Fitting a nanobody to a PEP-CTERM protein

A site that mixes exposed aromatic rings, small polar side chains and charges of both signs poses a chemical problem: a binder must cover the greasy parts while replacing the hydrogen bonds that the polar parts make with water. Here the site lies on the strands and loops of a PEP-CTERM protein-sorting domain-containing protein from Burkholderiales, and the binder is a nanobody. All structures and binding effects below are computed, and none has been measured at the bench.

Target sequence: MKFLKTTFAGVALLACMAGVQATPINVGGVVWDPDYVAPGGAETDFIAEHQFTQWFGSTNYAKGTVNYGDAAGIGSVLSTVDGVSPGATGFVLQGVGRLGRINDNASNIGSGFGAAGSFCPGCEVTFGFGGIGLNKNNTFDLTNAWVTLYVDTSTLYTSPPAGQVGADKALDGTVWLDAKFNSLAFTSGNVASGFTAADLQVIGGLAAGNFDPNLLKFNSSAFFNPNAKYSSGGNGSITGNTIPEPSSLALIGLSLVGLGFARRKANKA

Starting nanobody: QVQLVESGGGLVQAGGSLRLSCAASGFKRPPFFMYWYRQAPGKEREWVAAIYEDGSNAEYADSVKGRFTISRDNAKNTVYLQMNSLKPEDTAVYYCYVLLGRQYWGQGTQVTVSA

Here is the predicted structure of the unmutated complex.
């Protein structure tokens, strides 16, 4: 009795310790620790730092595309926003960027593809967003809004983009994670200098099954110099909760259901 | 725990110089992006400068470009803002800032530029 209890406790401790050790997952070449604990008590196990360039242009609602050459000067955009009036300004927010870090792993030193041991060895993760209508009352029309992350092994994006061709390099990879906007709002500031928070819903991509679809967030900050068409210092985070092995979770669930049926049948007998 | 601590502010005459420091602690690795913002009385907080983890890229607001230089020392987990040719318009509380899952701000350091 004492020996069996000690042996069982020892086995349970070893199994718990083994079960706690994180194994990085690899989804489409992108690598991260699904059990990551962020410094400062962040509530998510996936935290990506990003850098981007954004602009306001005339209509472009085609998902997965941006119109870099159609950017308006921020002064013209500001003149259409009074903070109170309903209705569209006619400007559409668009942008492109890249990830520089996932959890504790950097992608690039300088402007190249990721090194061995990075979150993206031999690759980069880029993104685009668009279709975000700006309203006169400083809110957003998300009817056509999109945000898509790409993994790319062949066409390097450099920031800031060099014209339309440079911007398109953020959009020509394999779709890694595709999402729609549930919400987007300023947390402070305005279109010329502000902070935004977005709640996203995962709808597709190579990694779609590896995220809780309703807990993806895209927080950002950007600044426009006077009369600038393009933002400077664009930065932020993408945060979410990882599902490491979607098929493994399904198999565990089926096993528990099977055990439940077996116990129920045994009890009736 | 995460801390950002600014220092180096003070009173200086127009045309003078100051060097601000921000010591970051509680991060497992240096943040990839580090920033300086400032807030003048009665105004919104505004972005001043950004620097990337590797030091290869720095960006500036036009109002400070050519006068301010951002730099970092990853061994010390510290970002710096060298402010030259200061103007009364530069008077503000200067904040160190990191965004990693949420916003982290220092408590700020006052810079006052007299005419």
């Amino acid at each position: 009795m004492k020996f069996l209890k000690t042996t069982f406790a020892g086995v349970a401790l070893l199994a718990c310790m083994a079960g706690v050790q994180a194994t990085p997952i690899n989804v489409g070449g992108v690598v991260w620790d699904p059990d990551y604990v962020a410094p400062g008590g962040a509530e998510t196990d996936f935290i990506a730092e990003h850098q981007f360039t954004q602009w306001f242009g005339s209509t472009n609602y085609a998902k997965g595309t941006v119109n870099y050459g159609d950017a308006a000067g921020i002064g013209s955009v500001l003149s259409t926003v009074d903070g109170v009036s309903p209705g569209a300004t006619g400007f559409v927010l668009q942008g492109v960027g890249r990830l520089g870090r996932i959890n504790d792993n950097a992608s690039n030193i300088g402007s190249g593809f990721g090194a061995a041991g990075s979150f993206c060895p031999g690759c980069e993760v880029t993104f685009g967003f668009g279709g975000i209508g700006l309203n006169k009352n400083n809110t957003f029309d998300l009817t056509n809004a999109w945000v898509t992350l790409y993994v790319d092994t062949s066409t390097l994006y450099t920031s800031p983009p060099a014209g339309q061709v440079g911007a398109d390099k953020a959009l020509d990879g394999t779709v890694w994670l595709d999402a729609k906007f549930n919400s987007l709002a300023f947390t402070s500031g305005n279109v010329a200098s502000g902070f935004t928070a977005a709640d996203l819903q995962v709808i597709g991509g190579l990694a779609a099954g590896n995220f809780d679809p309703n807990l993806l967030k895209f927080n950002s900050s950007a600044f426009f110099n006077p009369n600038a068409k393009y933002s400077s210092g664009g930065n932020g985070s993408i945060t979410g909760n990882t599902i490491p092995e979607p098929s493994s979770l399904a198999l565990i669930g089926l096993s528990l259901v099977g055990l439940g049926f077996a116990r129920r049948k045994a009890n009736k007998a | 725990q995460v801390q950002l601590v600014e220092s180096g502010g003070g009173l200086v005459q127009a045309g003078g110089s100051l060097r601000l420091s921000c010591a970051a602690s509680g991060f497992k690795r240096p943040p990839f992006f580090m920033y300086w913002y400032r807030q003048a009385p009665g105004k919104e907080r505004e972005w001043v400068a950004a620097i990337y983890e590797d030091g290869s890229n720095a960006e500036y607001a036009d109002s400070v470009k050519g006068r301010f230089t951002i730099s970092r020392d990853n061994a010390k987990n510290t970002v710096y803002l060298q402010m030259n040719s200061l103007k009364p318009e530069d008077t503000a509380v200067y904040y160190c800032y990191v965004l990693l899952g949420r916003q982290y701000w220092g408590q700020g350091t006052q810079v006052t530029v007299s005419a």

Residues are numbered sequentially along each chain, not by an antibody scheme. Every swap is in the binder, and each mutant is built on and compared with the current lead, initially the starting nanobody.

Against the target, F33W/L99Y makes for a much worse predicted binder. In the lead, F33 of CDR1 lies against target E49, H50 and Q51, while L99 of CDR3 rests on target N219, S220 and G236. The mutant yields no reliable pose. Both swaps add bulk, so crowding is plausible, but neither can be singled out.

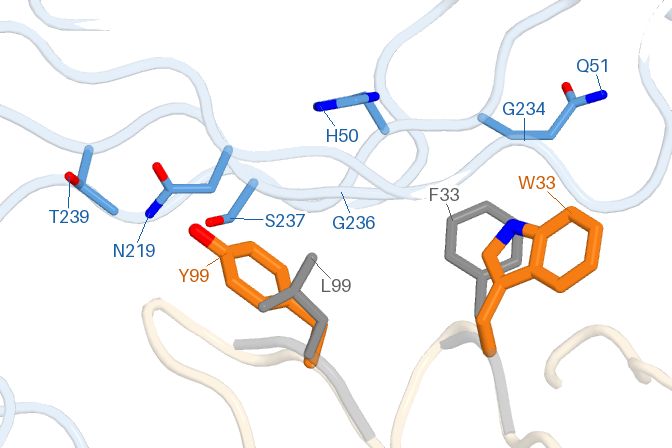
F33W/L99Y laid onto the earlier pose near target H50, Q51, N219 and G236, with old side chains gray, new ones orange and target residues blue. Only one of the repeated predictions is pictured each time, with dashes for its possible hydrogen bonds; the description keeps to bonds found in a majority of the models.

The pair F27S/F33H is predicted to be roughly affinity-neutral. In CDR1, F27 only grazes target P39, and serine makes no lasting contact. H33 keeps target Q51 and exchanges E49 and H50 for N235, while framework Y37 loses its hydrogen bond to target S221. A polar ring seems tolerable at 33, but the lead stays.

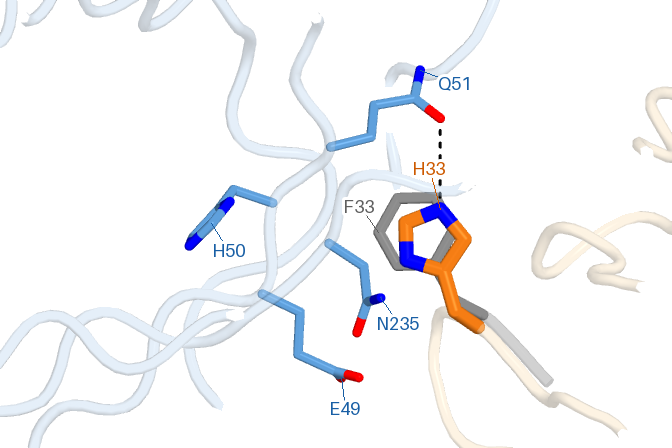
F33H beside target E49, H50, Q51 and N235.

The modelled grip of the F32N/Y52T mutant loosens. F32 of CDR1 spreads over target E49, G100 and R101. Asparagine keeps the backbone hydrogen bond to E49 and adds a bond to the G100 backbone, but packs only against R101. In CDR2, threonine gives up the contact of Y52 with target Q51. The new hydrogen bond may be poor compensation for the lost rings.

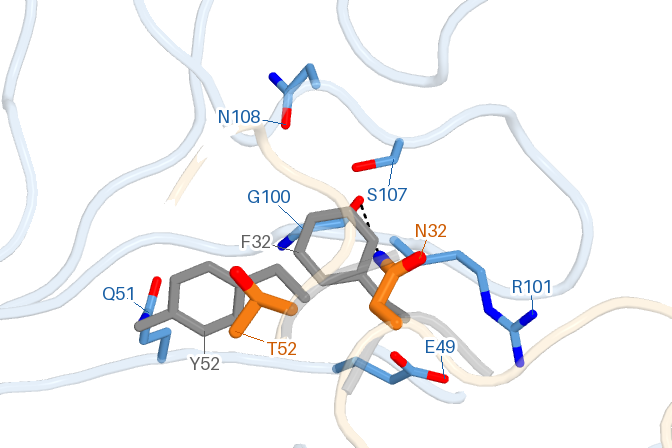
F32N/Y52T near target E49, Q51, G100 and R101.

Following Y52W/L99F, the nanobody is expected to bind more weakly. W52 hydrogen-bonds to target Q51, and F99 keeps target N219 and G236 but loses S220. The pose shifts: binder Y37 leaves target F195 and S221 for F223, and binder D62 loses its backbone bond to target N225. The two larger rings together may unseat the framework.

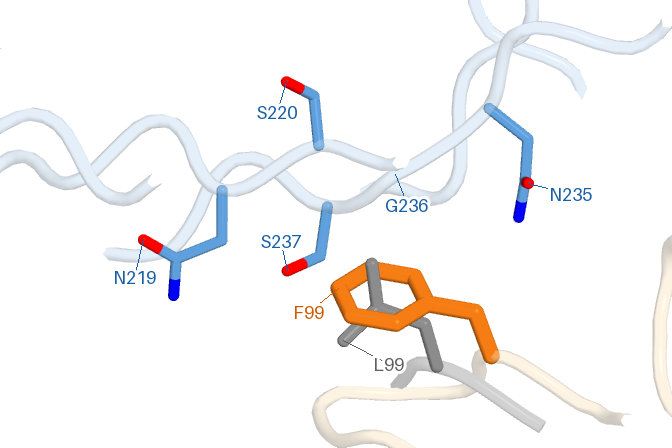
L99F beside target N219, S220 and G236.

F33Y/L100R makes for a better binder in the model and becomes the current lead. Y33 lets go of target E49, hydrogen-bonds to Q51 and reaches N235. In CDR3, arginine preserves the leucine's packing on target I47 and E49 and adds salt bridges to E49 and D104. Its hydrocarbon stem and charged tip plausibly suit this partly greasy, partly acidic patch, despite the like charge of target R101 nearby, though the two swaps are not separated here.

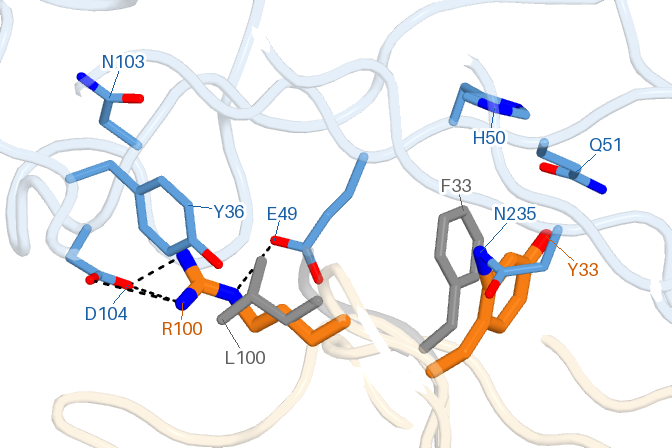
F33Y/L100R among target E49, H50, Q51, D104 and N235.

E59Y/Q103V is predicted to be strongly affinity-reducing. E59 of CDR2 hydrogen-bonds to the backbone of target G233, while Q103 of CDR3 bonds to target T187 and leans on F195. Neither replacement holds a steady contact, so the loss may come from either position or both.

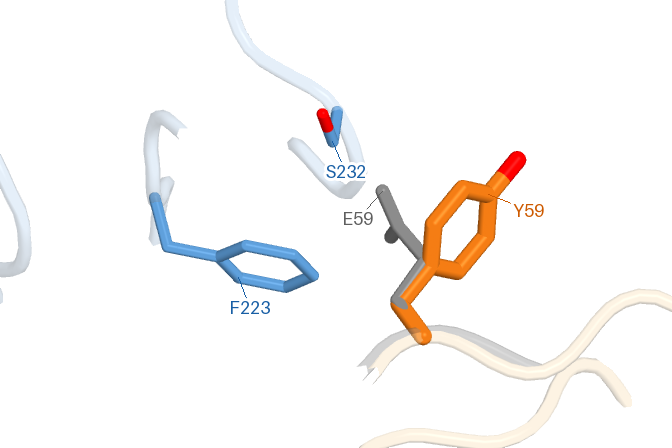
E59Y near target F223 and S232, with the old binder laid onto the new pose.

The computed grip of the Y52N/Y97H mutant tightens, and it takes over as the current lead. N52 drops the contact with target Q51, while H97 of CDR3 stays against target F195 as the tyrosine did. Elsewhere, binder E59 gains packing on target S232, and the backbone of binder Y60 bonds to target N225. Smaller side chains may let this flank settle, but the swapped residues' own contacts do not explain the gain.

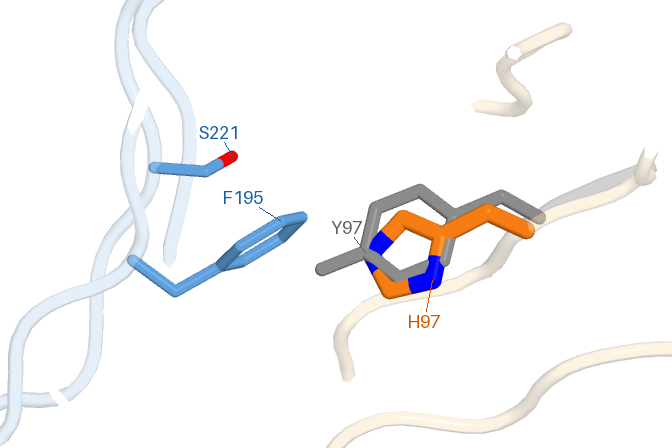
Y97H beside target F195 and S221.

After Y104F, the nanobody is predicted to bind about as strongly as before. By now Y104 of CDR3 merely brushes target P39, and phenylalanine makes no stable contact. The hydroxyl appears dispensable, and the lead is unchanged.

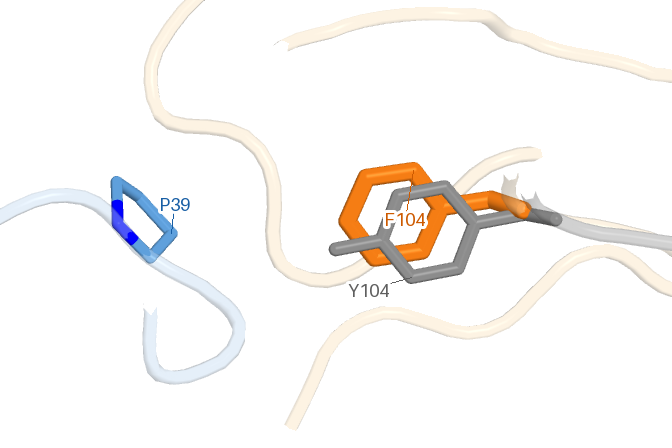
Y104F near target P39.

R29Y/R100L makes for a far worse predicted binder. R29 of CDR1 lies along target R101, D104 and N105, whereas tyrosine touches only D104. Leucine at 100 still covers target I47 and E49 but forfeits the salt bridges and a hydrogen bond to the backbone of target N103. A new salt bridge from binder K28 to target D104 evidently cannot make up the difference.

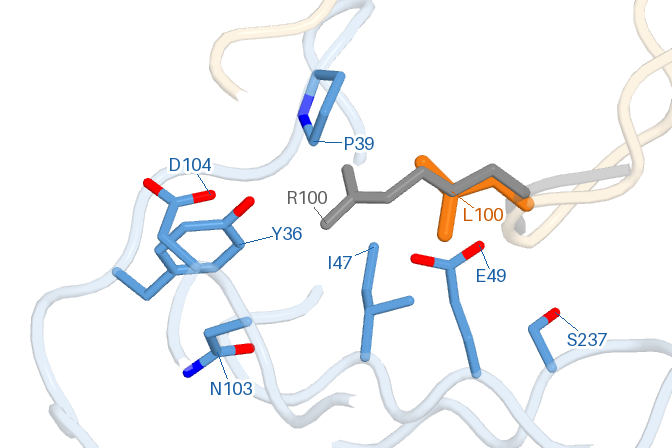
R100L among target I47, E49, N103 and D104.

The model marks F32V/E53H as sharply affinity-reducing. Valine retains target E49 and R101 but cannot match the reach of F32 to H50 and G100. In CDR2, E53 forms a salt bridge with target R101, whereas histidine only skims target N108. Aromatic coverage and a charge pair disappear together, and either could matter.

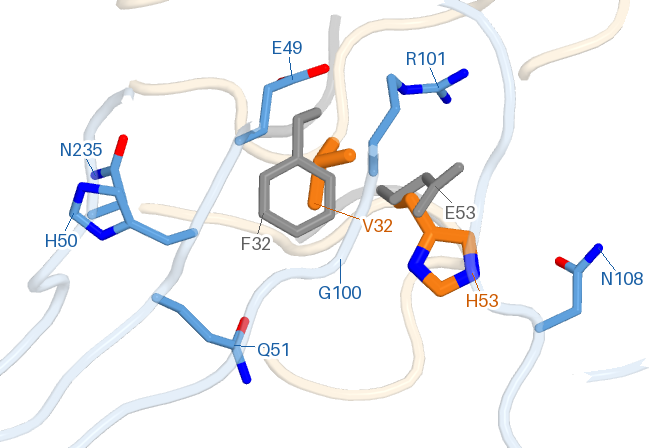
F32V/E53H near target E49, H50, G100, R101 and N108.

The predicted grip of the P31R/Y35H mutant slackens. Both swaps are in CDR1. P31 hardly meets target R101; R31 bonds to it through the backbone, while binder P30 loses its own such bond. H35 keeps the tyrosine's hydrogen bond to target N235 but only packs against G233, whose backbone the tyrosine bonded. Removing a proline may loosen the loop, although the contacts give no clear cause.

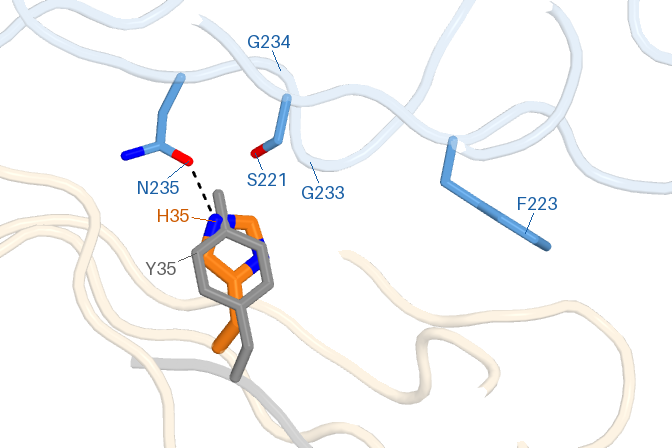
Y35H beside target G233 and N235.

Following R100L alone, the nanobody is expected to bind much more weakly. Leucine packs against target P39, I47 and E49, but the salt bridges to E49 and D104 and the bond to the N103 backbone vanish. Binder F32 also slips off target H50 and R101. This mutant isolates the arginine's value and suggests that greasy contact alone serves this patch poorly. The swap could also account for the failure of R29Y/R100L.

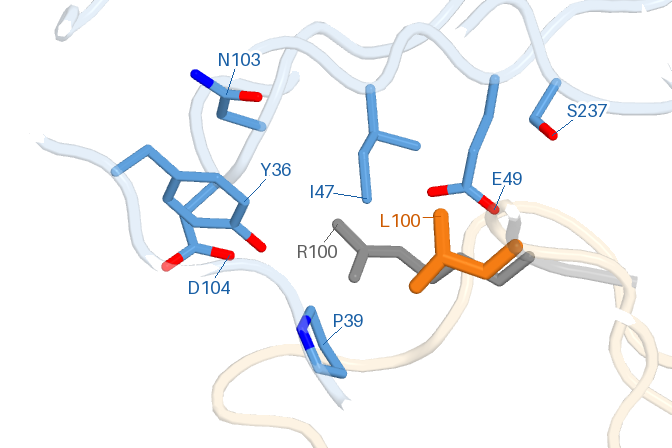
R100L among target P39, I47, E49, N103 and D104.

Against the target, R29Q/P31D makes for a much poorer binder in the model. The lead has R29 along target R101, D104 and N105, with P31 at the fringe of R101. No trustworthy pose emerges for the mutant. It removes a positive charge and adds a negative one near acidic D104, and it also removes a proline, so charge and loop shape are both candidate causes.

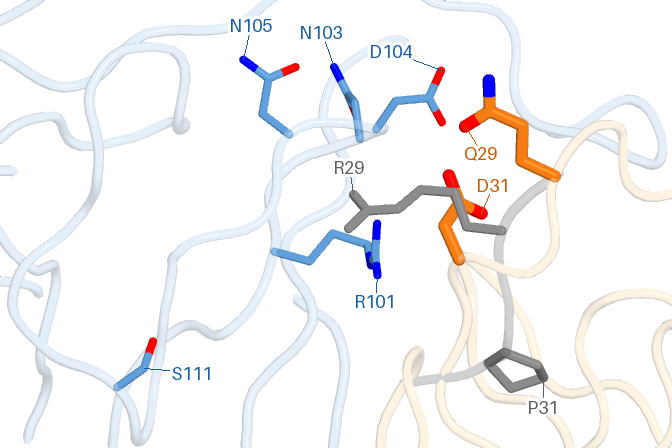
R29Q/P31D near target R101, D104 and N105.

Y35T is predicted to be affinity-enhancing and becomes the current lead. The tyrosine hydrogen-bonds to target N235 and the G233 backbone, whereas threonine scarcely reaches N235. The gains are among its neighbours: binder F32 reaches target Q51, Y33 reaches target G233, and Y37 recovers its bond to target S221. A small side chain probably lets the surfaces fit together better, which can be worth more than a residue's own hydrogen bonds.

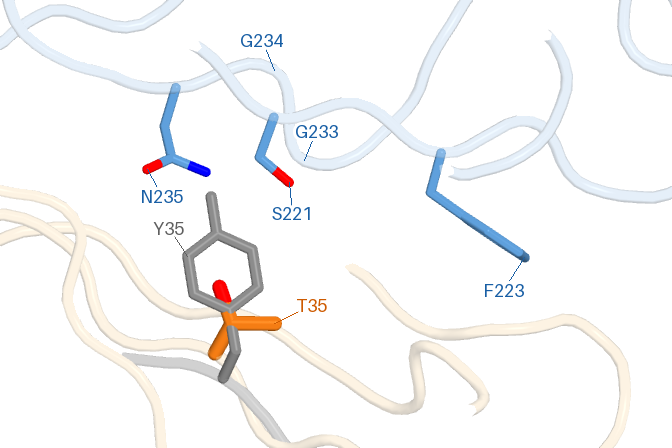
Y35T near target S221, G233 and N235.

The modelled grip of the P30G/L99F mutant neither tightens nor loosens appreciably, so the lead stands. In CDR1, glycine preserves the proline's backbone bond to target R101. F99 keeps the leucine's contacts with target F195, N219, S220 and G236 and adds N235, but binder F32 loses target R101 and Y37 loses target S221. A ring can thus fit at 99 in this setting, with no evident profit.

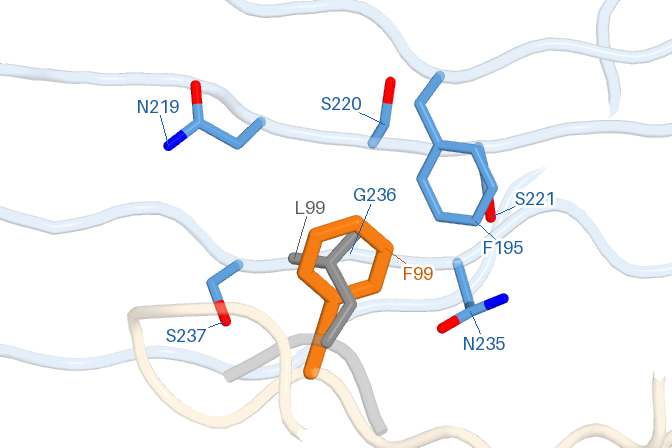
L99F among target F195, N219, S220, N235 and G236.

With R29A/T35R, the nanobody is predicted to bind more weakly. Alanine all but abandons target R101 and D104, including the arginine's bond to the D104 backbone. R35 bonds to the backbones of target S221, G233 and N235, yet binder Y37, W47 and A61 lose contacts with target S221, G233 and F223, respectively. Renewed bulk at 35 may displace the framework, though the loss of R29 could also be responsible.

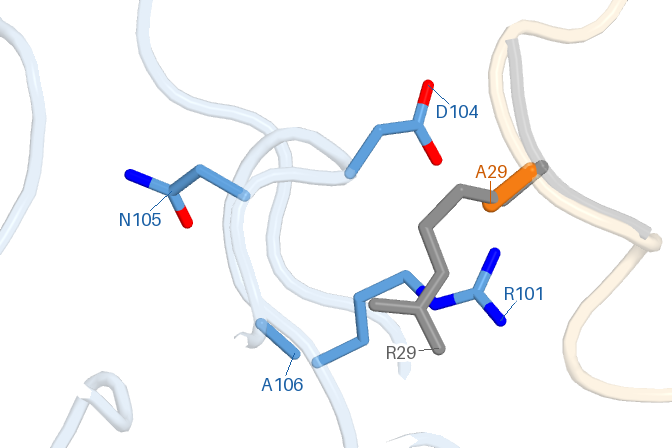
R29A beside target R101, D104 and N105.

The best design overall carries F33Y/Y35T/Y52N/Y97H/L100R. It is predicted to bind far better than the starting nanobody, and its interface is modelled with confidence.

Final nanobody: QVQLVESGGGLVQAGGSLRLSCAASGFKRPPFYMTWYRQAPGKEREWVAAINEDGSNAEYADSVKGRFTISRDNAKNTVYLQMNSLKPEDTAVYYCHVLRGRQYWGQGTQVTVSA

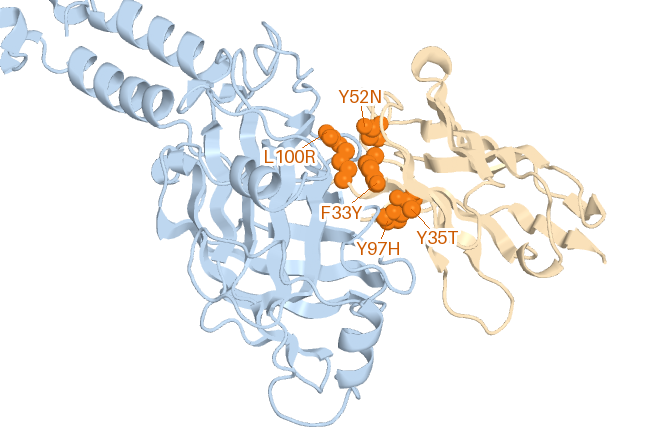
The final complex, with the target pale blue, the binder pale orange and side chains that differ from the start as orange spheres.

For this target, the predictions most clearly favor arginine at binder position 100, pairing with target E49 and D104, and a small residue such as threonine at 35, facing target N235. Each is supported by a single swap. The favored interface also places rings at 32 and 33 over the strand bearing target Q51, and surrounds target F195 with binder Y37, H97, L99, Q103 and W105. Binder W47 and A61 cover target F223, while Y60 and D62 hydrogen-bond to target N225.

On weaker evidence from paired swaps, the predictions favor keeping binder R29 along target D104, proline at 31, E53 opposite target R101, E59 against the target G233 backbone, and glutamine at 103. Positions 27 and 104 appear tolerant, and 52 need not touch the target. They disfavor leucine at 100, small replacements for F32, and added bulk at 99 together with tryptophan at 33 or 52. They also caution against filling position 35 with a large side chain for the sake of its hydrogen bonds.